The target is a DUF7793 domain-containing protein from Catalimonadaceae.

Target sequence: MNDLRLENDTVAFELKDGILYGRYKVEEVSLEIAKTATAFRHQLTGGQPTPAIADISAVKKIPKEAREFFSSGQAGEDLTALAVVISNPVTRTIGNFFLKFHAPKYPFQLFGNVQDATNWIKKIS

Starting nanobody, numbered sequentially along its chain: QLQLVESGGGLVQAGGSMRLSCAASRNIDFYTVGWHRQAPGKQRELVAKILADLKDYADSVKGRFTISRDNTKNTVYLQMNSLKVEDTAVYYCAAWKGPRRLSYWGQGTQVTVSS

Predicted structure:
Amino acid sequence: MNDLRLENDTVAFELKDGILYGRYKVEEVSLEIAKTATAFRHQLTGGQPTPAIADISAVKKIPKEAREFFSSGQAGEDLTALAVVISNPVTRTIGNFFLKFHAPKYPFQLFGNVQDATNWIKKIS
Amino acid sequence: QLQLVESGGGLVQAGGSMRLSCAASRNIDFYTVGWHRQAPGKQRELVAKILADLKDYADSVKGRFTISRDNTKNTVYLQMNSLKVEDTAVYYCAAWKGPRRLSYWGQGTQVTVSS
């Protein structure tokens, strides 16, 4: 395991300059994958409050149990902000999820690319 | 409070095999879980760790030890094959959520490898 990067077949995460960069490499984010991503985040950030960028451009489906997990306080523990990157047309399911997404403890915004997401994170820090 | 209980230790002949279990009192999906060992007169050392499907091993045990987890049972295993006298130690299970490396510890289980 690397102190700055963790990757398996489904997700890739990197901590760089105090920002956690994550990418989902799958079309469907199961609850197991959502929990893995959260575990990788905790390991890389060490419990330090950290903003994150999550690139979900490959994702077409997030099942109900994963959507509920992402809205939970457990999934948002130690996040200071979340930028979500979607660089291609989003499915109706993904669009509906973000219309109803509750991010109770941190600023949240959607972006079309990682550069804009990074600039937003740096501005609000 | 997360509680960890090790089991499976005991006496084994060199060249033999043994499996240790680490049972957690609650869900450990977000934790790194590691097996550490402390031989008499030595510092405690990390032997193997698992985070989701990612596994890592000390050089001294690569190819002989396998870490695995069963999240439906909140349990992590250490399969130890081709055991050597040098593997004799108290083995501890630990779980942590990040670079604060170790948050919770078991009480340990003795593994003794006889020649």

All structures and outcomes here come from computed predictions, and no affinity has been measured.

Problem: Is there any predicted binding benefit from F30S+G98F in the binder?

Solution: None, the pair is a large predicted liability. In the starting design, F30 in CDR1 rests against target K35, T38, F69 and Q74, while G98 in CDR3 grazes target H42, Q43 and G46. The variant cannot be placed reliably. Lost packing at 30 or crowding at 98 could be responsible.

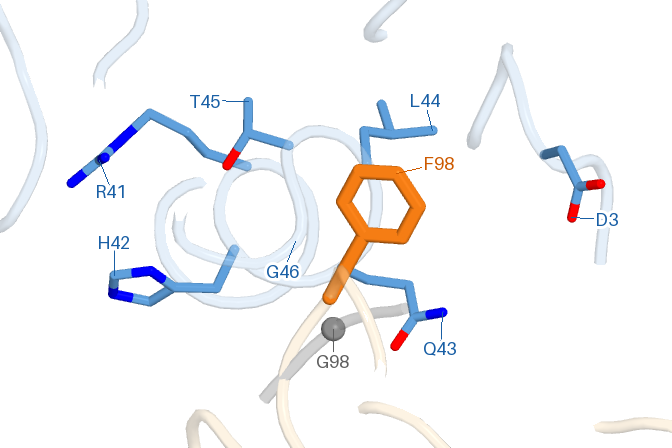
G98F is overlaid on the earlier pose near target H42, Q43 and G46, with the old residue gray, the new one orange and the target blue. Here and below, any dashes link polar atoms that lie close in one sampled model; the description keeps to bonds found in a majority of the models.

Problem: Is K49W+G98Q expected to bind less or more avidly than the incumbent, the best design so far?

Solution: Far less avidly, by prediction. Binder K49 in CDR2 lies against target M1, and the variant has no convincing pose. Both replacements of G98 accompany large losses, so space there may be tight, though neither is tested alone.

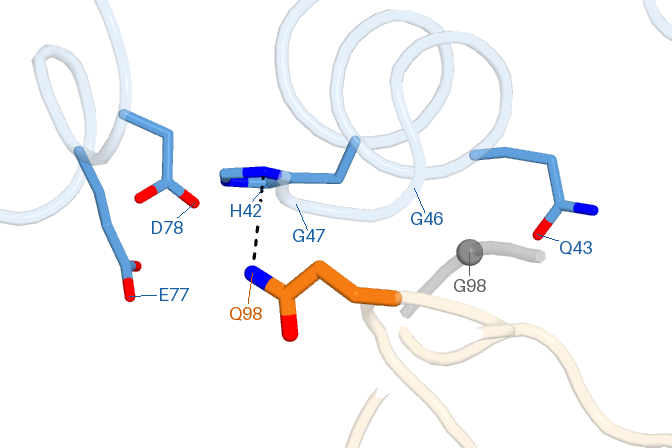
G98Q is shown with target H42, Q43 and G46.

Problem: Is the D53F+P99A variant predicted to be a stronger binder?

Solution: No, it is modelled as much weaker. Binder D53 hydrogen-bonds to target N8, and binder P99 sits against target Q43 and G46. Phenylalanine cannot make that side-chain bond and alanine may loosen CDR3, but no dependable pose emerges to confirm either idea.

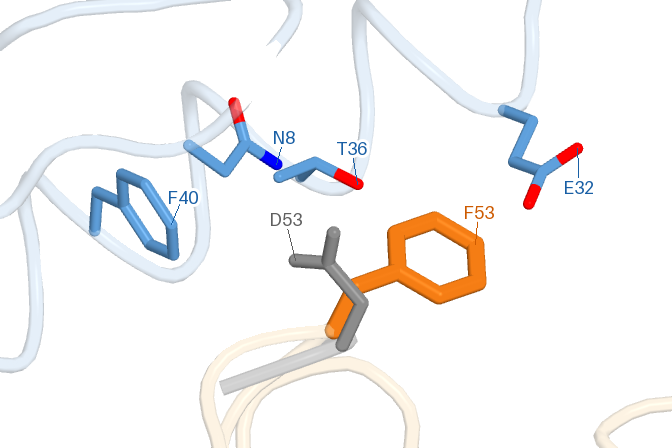
D53F appears with target N8, T36 and F40.

Problem: What happens to predicted binding when the binder carries T32R+D56E?

Solution: Predicted binding improves, and this variant becomes the incumbent. R32 keeps threonine's hydrogen bond to target Q43, packs against it and adds a salt bridge to target D3. E56 loses aspartate's bond to the target M1 backbone. Binder K49 and L51 also leave M1, while binder P99 meets target N2. The new charge pair may outweigh the losses.

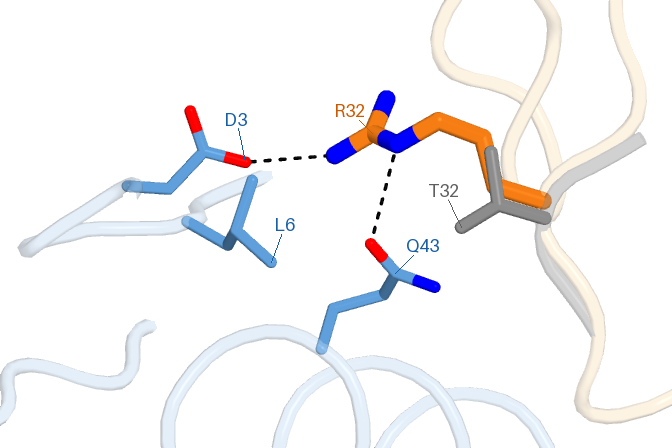
T32R is shown with target D3, L6 and Q43.

Problem: Does R32N+L51D bring any computed binding benefit?

Solution: None, it is a severe computed liability, with no reliable pose. Asparagine cannot keep the salt bridge to target D3, and aspartate puts a charge where binder L51 packs against target F40 and Q43. Burying a carboxylate beside an aromatic ring is plausibly costly.

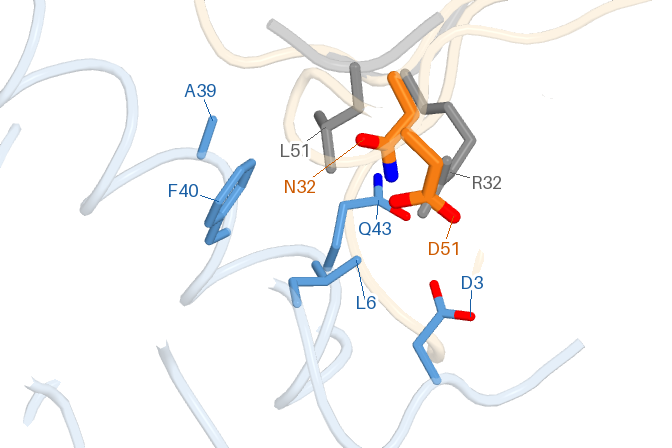
R32N+L51D is overlaid on the earlier pose near target D3, F40 and Q43.

Problem: Is D53T+R101K modelled to bind less or more avidly than the incumbent?

Solution: Far less avidly in the model. T53 still hydrogen-bonds to target N8 but no longer packs against it. Binder R101 lies against target G47 and forms a salt bridge with target D78, whereas K101 only brushes G47. Binder P99 also loses target N2. Positive charge alone may be no substitute for arginine's reach and broad, flat tip.

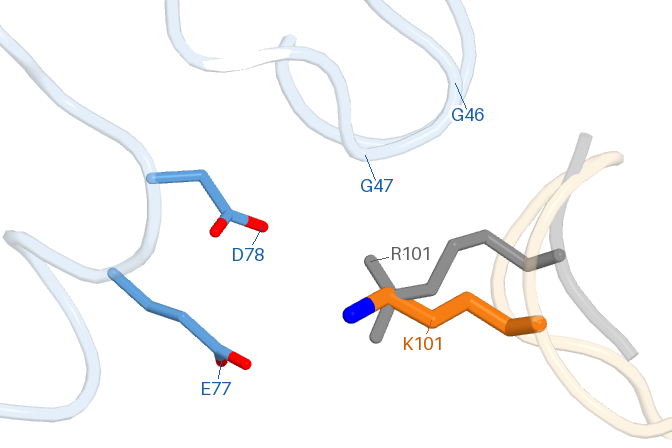
R101K appears with target G47, E77 and D78.

Problem: Is W96Q+P99T expected to make a stronger binder?

Solution: No, it is predicted to be weaker. The backbone of W96 hydrogen-bonds to target Q43, but Q96 holds no lasting contact. Proline's packing against target N2 and G46 dwindles to a light touch on G46. Binder R100 gains packing and a backbone hydrogen bond with G46, apparently too little to compensate.

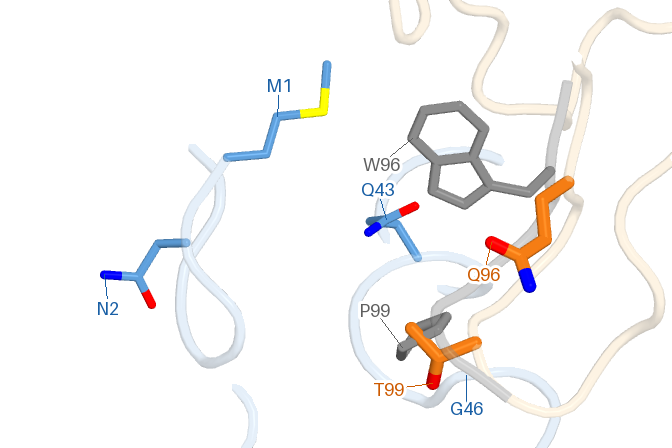
W96Q+P99T is shown with target N2, Q43 and G46.

Problem: How does modelled binding respond to D29S+K97V?

Solution: Modelled binding deteriorates sharply. The substitutions remove the charges behind the salt bridges from binder D29 to target K35 and from binder K97 to target E77. K97 also packs against target H42 and bonds through its backbone to target Q43. The variant finds no trustworthy pose, perhaps because those charge pairs help orient the loops.

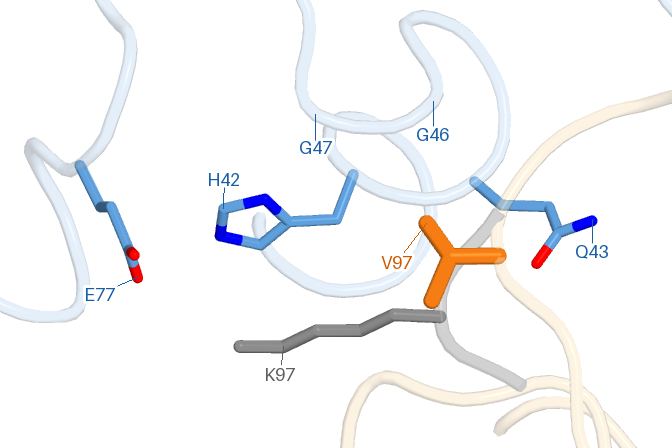
K97V appears with target H42, Q43 and E77.

Problem: Is any binding benefit expected from D53Y+L54R?

Solution: None, the pair is a major predicted liability and leaves the pose uncertain. Tyrosine may be too bulky for aspartate's place beside target N8. Arginine brings a charge to where binder L54 meets target F40, a contact that probably suits a nonpolar side chain.

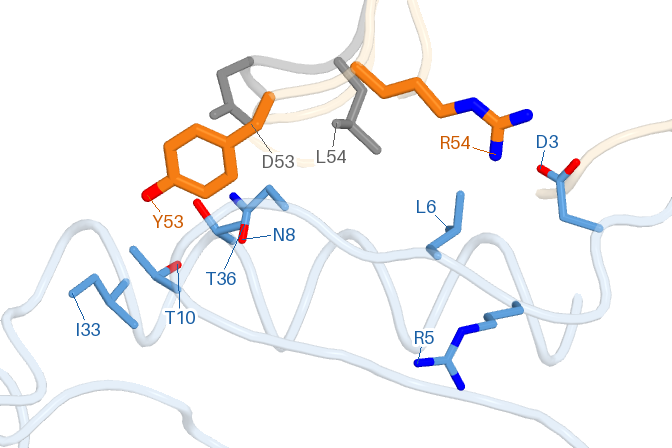
D53Y+L54R is overlaid on the earlier pose near target L6, N8 and T36.

Problem: Is R32I+P99A predicted to bind less or more avidly than the incumbent?

Solution: Much less avidly, as computed. Isoleucine cannot reproduce arginine's polar bonds to target D3 and Q43, and alanine removes the ring resting on target N2 and G46. No credible pose results. P99A has now appeared twice with a large loss, hinting that proline's rigidity matters.

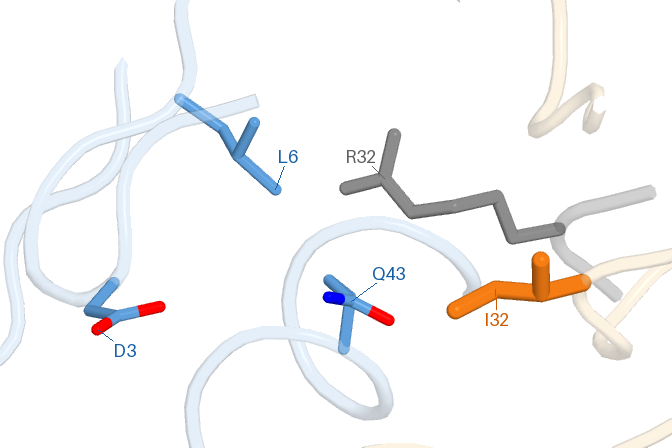
R32I is shown with target D3, L6 and Q43.

Problem: Is the W96T+L102D variant modelled as a stronger binder?

Solution: Yes, it is predicted to be stronger and becomes the incumbent, retaining T32R+D56E. Position 96 loses its backbone bond to target Q43, and neither residue at 102 holds steady contact with the target. The contacts do not explain this gain.

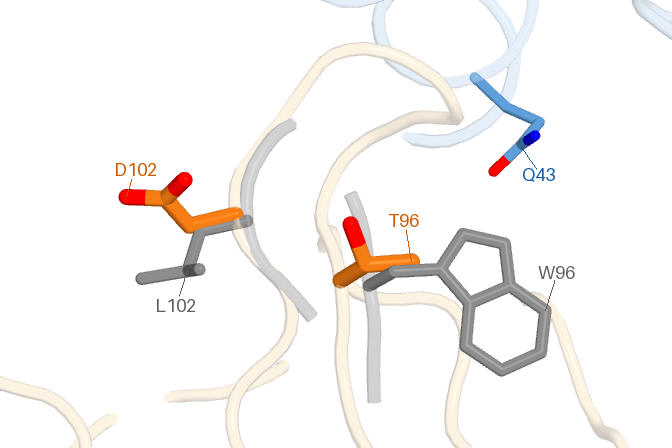
W96T+L102D appears with target Q43.

Problem: What happens to computed binding with K97V+R101Q?

Solution: Computed binding falls steeply. V97 loses the salt bridge to target E77 and only skims target H42 and Q43. Q101 trades the bridge to target D78 for packing on target G46 and a hydrogen bond to its backbone. Binder R32, K49 and E56 pick up target M1, which seemingly cannot make up for leaving the acidic patch.

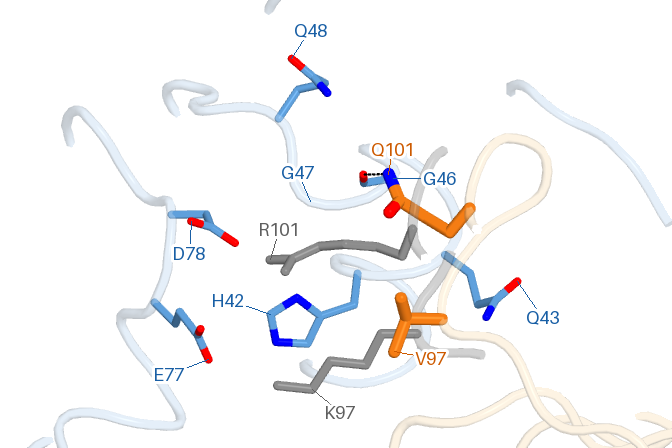
K97V+R101Q is shown with target G46, E77 and D78.

Problem: Does R32T+P99V offer any predicted binding benefit?

Solution: None, it is a predicted liability. T32 exchanges the salt bridge to target D3 for a hydrogen bond to target Q43. V99 stays on target G46 and adds a backbone bond there, but no longer packs on Q43. Elsewhere, binder F30 loses target A39 and H42, while contacts with target M1 return. Either substitution could account for the decline.

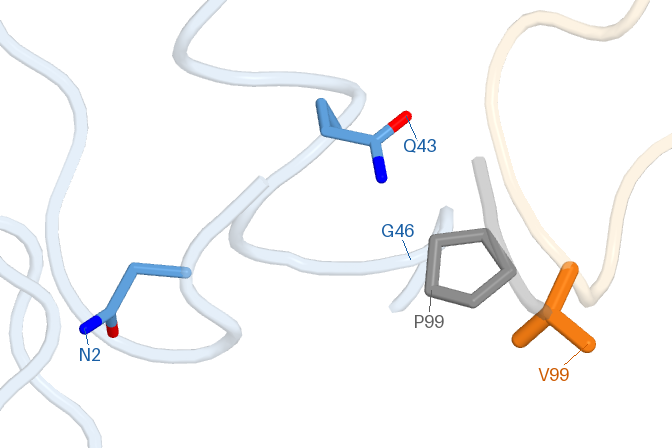
P99V appears with target N2, Q43 and G46.

Problem: Is D29Q+K97Y expected to bind less or more avidly than the incumbent?

Solution: Far less avidly, by prediction, and without a settled pose. Glutamine and tyrosine can form hydrogen bonds, but neither can keep the salt bridges to target K35 and E77. Together with D29S+K97V, this suggests that at least one of these charges is important.

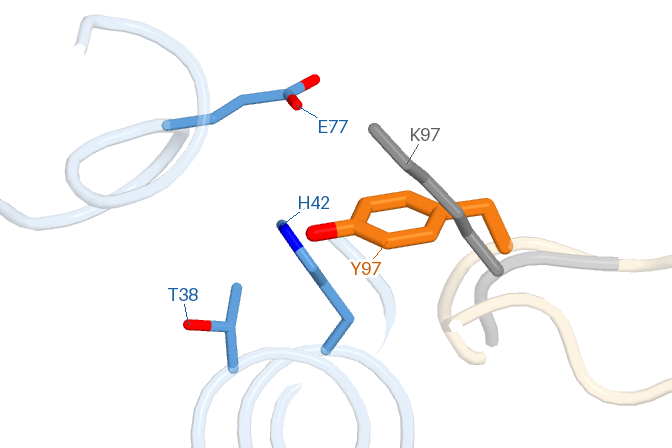
K97Y is overlaid on the earlier pose near target T38, H42 and E77.

Problem: Is R100G+R101N computed to be a stronger binder?

Solution: No, it is predicted to be much weaker. G100 gives up arginine's hydrogen bond to the target T45 backbone. N101 bonds to the target G46 backbone but loses target G47 and D78. Every replacement of R101 tried loses the D78 salt bridge and fares badly, though always alongside another substitution.

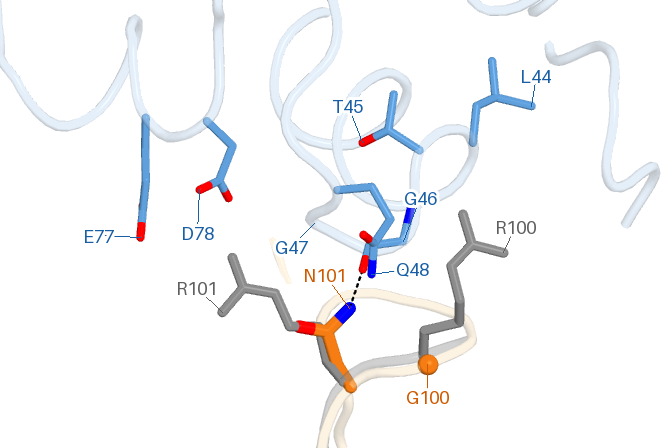
R100G+R101N is shown with target T45, G46, G47 and D78.

Problem: What becomes of predicted binding when the binder carries F30L+R32T?

Solution: Predicted binding improves, making this the incumbent. L30 keeps the packing against target K35, T38, F69 and Q74 but drops target A39 and H42. T32 again swaps target D3 for a hydrogen bond to target Q43. Leucine appears large enough for its patch, and the D3 salt bridge looks dispensable here.

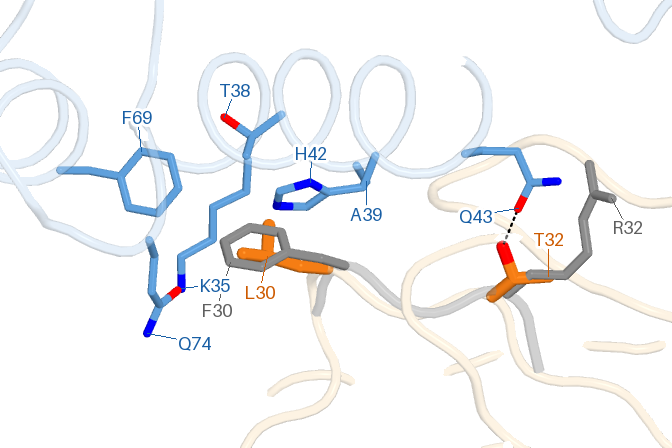
F30L+R32T appears with target K35, T38, Q43, F69 and Q74.

Problem: Is there any modelled binding benefit from L30F+S103D?

Solution: None, it is a large modelled liability. F30 keeps leucine's partners and adds target A39, while position 103 has no lasting target contact before or after. The contacts leave the loss unexplained, and phenylalanine served in earlier incumbents, so it cannot simply be blamed.

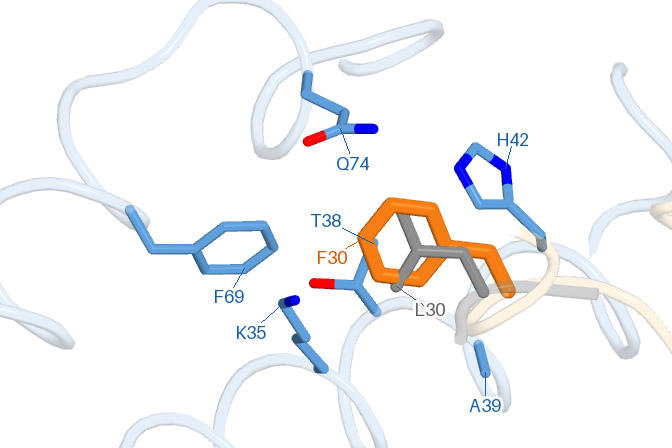
L30F is shown with target K35, T38, A39, F69 and Q74.

Problem: Is T32L+E56W predicted to bind less or more avidly than the incumbent?

Solution: About equally avidly in the model, so the incumbent stays. L32 replaces the hydrogen bond to target Q43 with packing on target M1 and Q43, while W56 lets go of M1. The backbones of binder T96 and K97 gain bonds to Q43, and binder L51 loses target A39. These changes may roughly cancel.

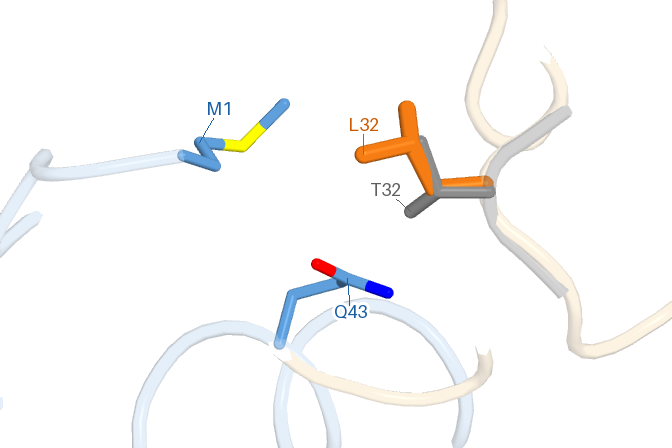
T32L appears with target M1 and Q43.

The best design overall carries F30L+D56E+W96T+L102D, with threonine restored at 32. It is predicted to bind far better than the starting design, and its interface is modelled with confidence.

Final sequence: QLQLVESGGGLVQAGGSMRLSCAASRNIDLYTVGWHRQAPGKQRELVAKILADLKEYADSVKGRFTISRDNTKNTVYLQMNSLKVEDTAVYYCAATKGPRRDSYWGQGTQVTVSS

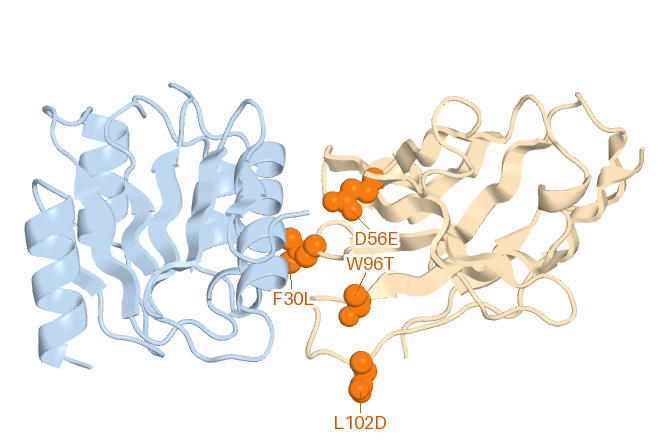
The final complex shows the target in pale blue and the binder in pale orange, with side chains that differ from the start as orange spheres.

Against this target, the predictions favor complementary charges: acidic binder D29 facing target K35, and basic binder K97 and R101 facing target E77 and D78. They also favor nonpolar packing, with binder L30 against target K35, T38, F69 and Q74, and binder L51 and L54 against target F40. Binder D53 and R100 supply hydrogen bonds to target N8 and the target T45 backbone, respectively, while binder G98 and P99 suit the close approach to target Q43. Binder position 32 is more permissive, accepting threonine, arginine or leucine depending on the accompanying substitution.

Because the substitutions come in pairs, each single-position preference is an inference. With that caution, the predictions favor a binder that avoids neutralizing 29, 97 or 101, swapping R101 for lysine, charging 51 or 54, shrinking 30 to serine, adding bulk at 53 or 98, or replacing P99.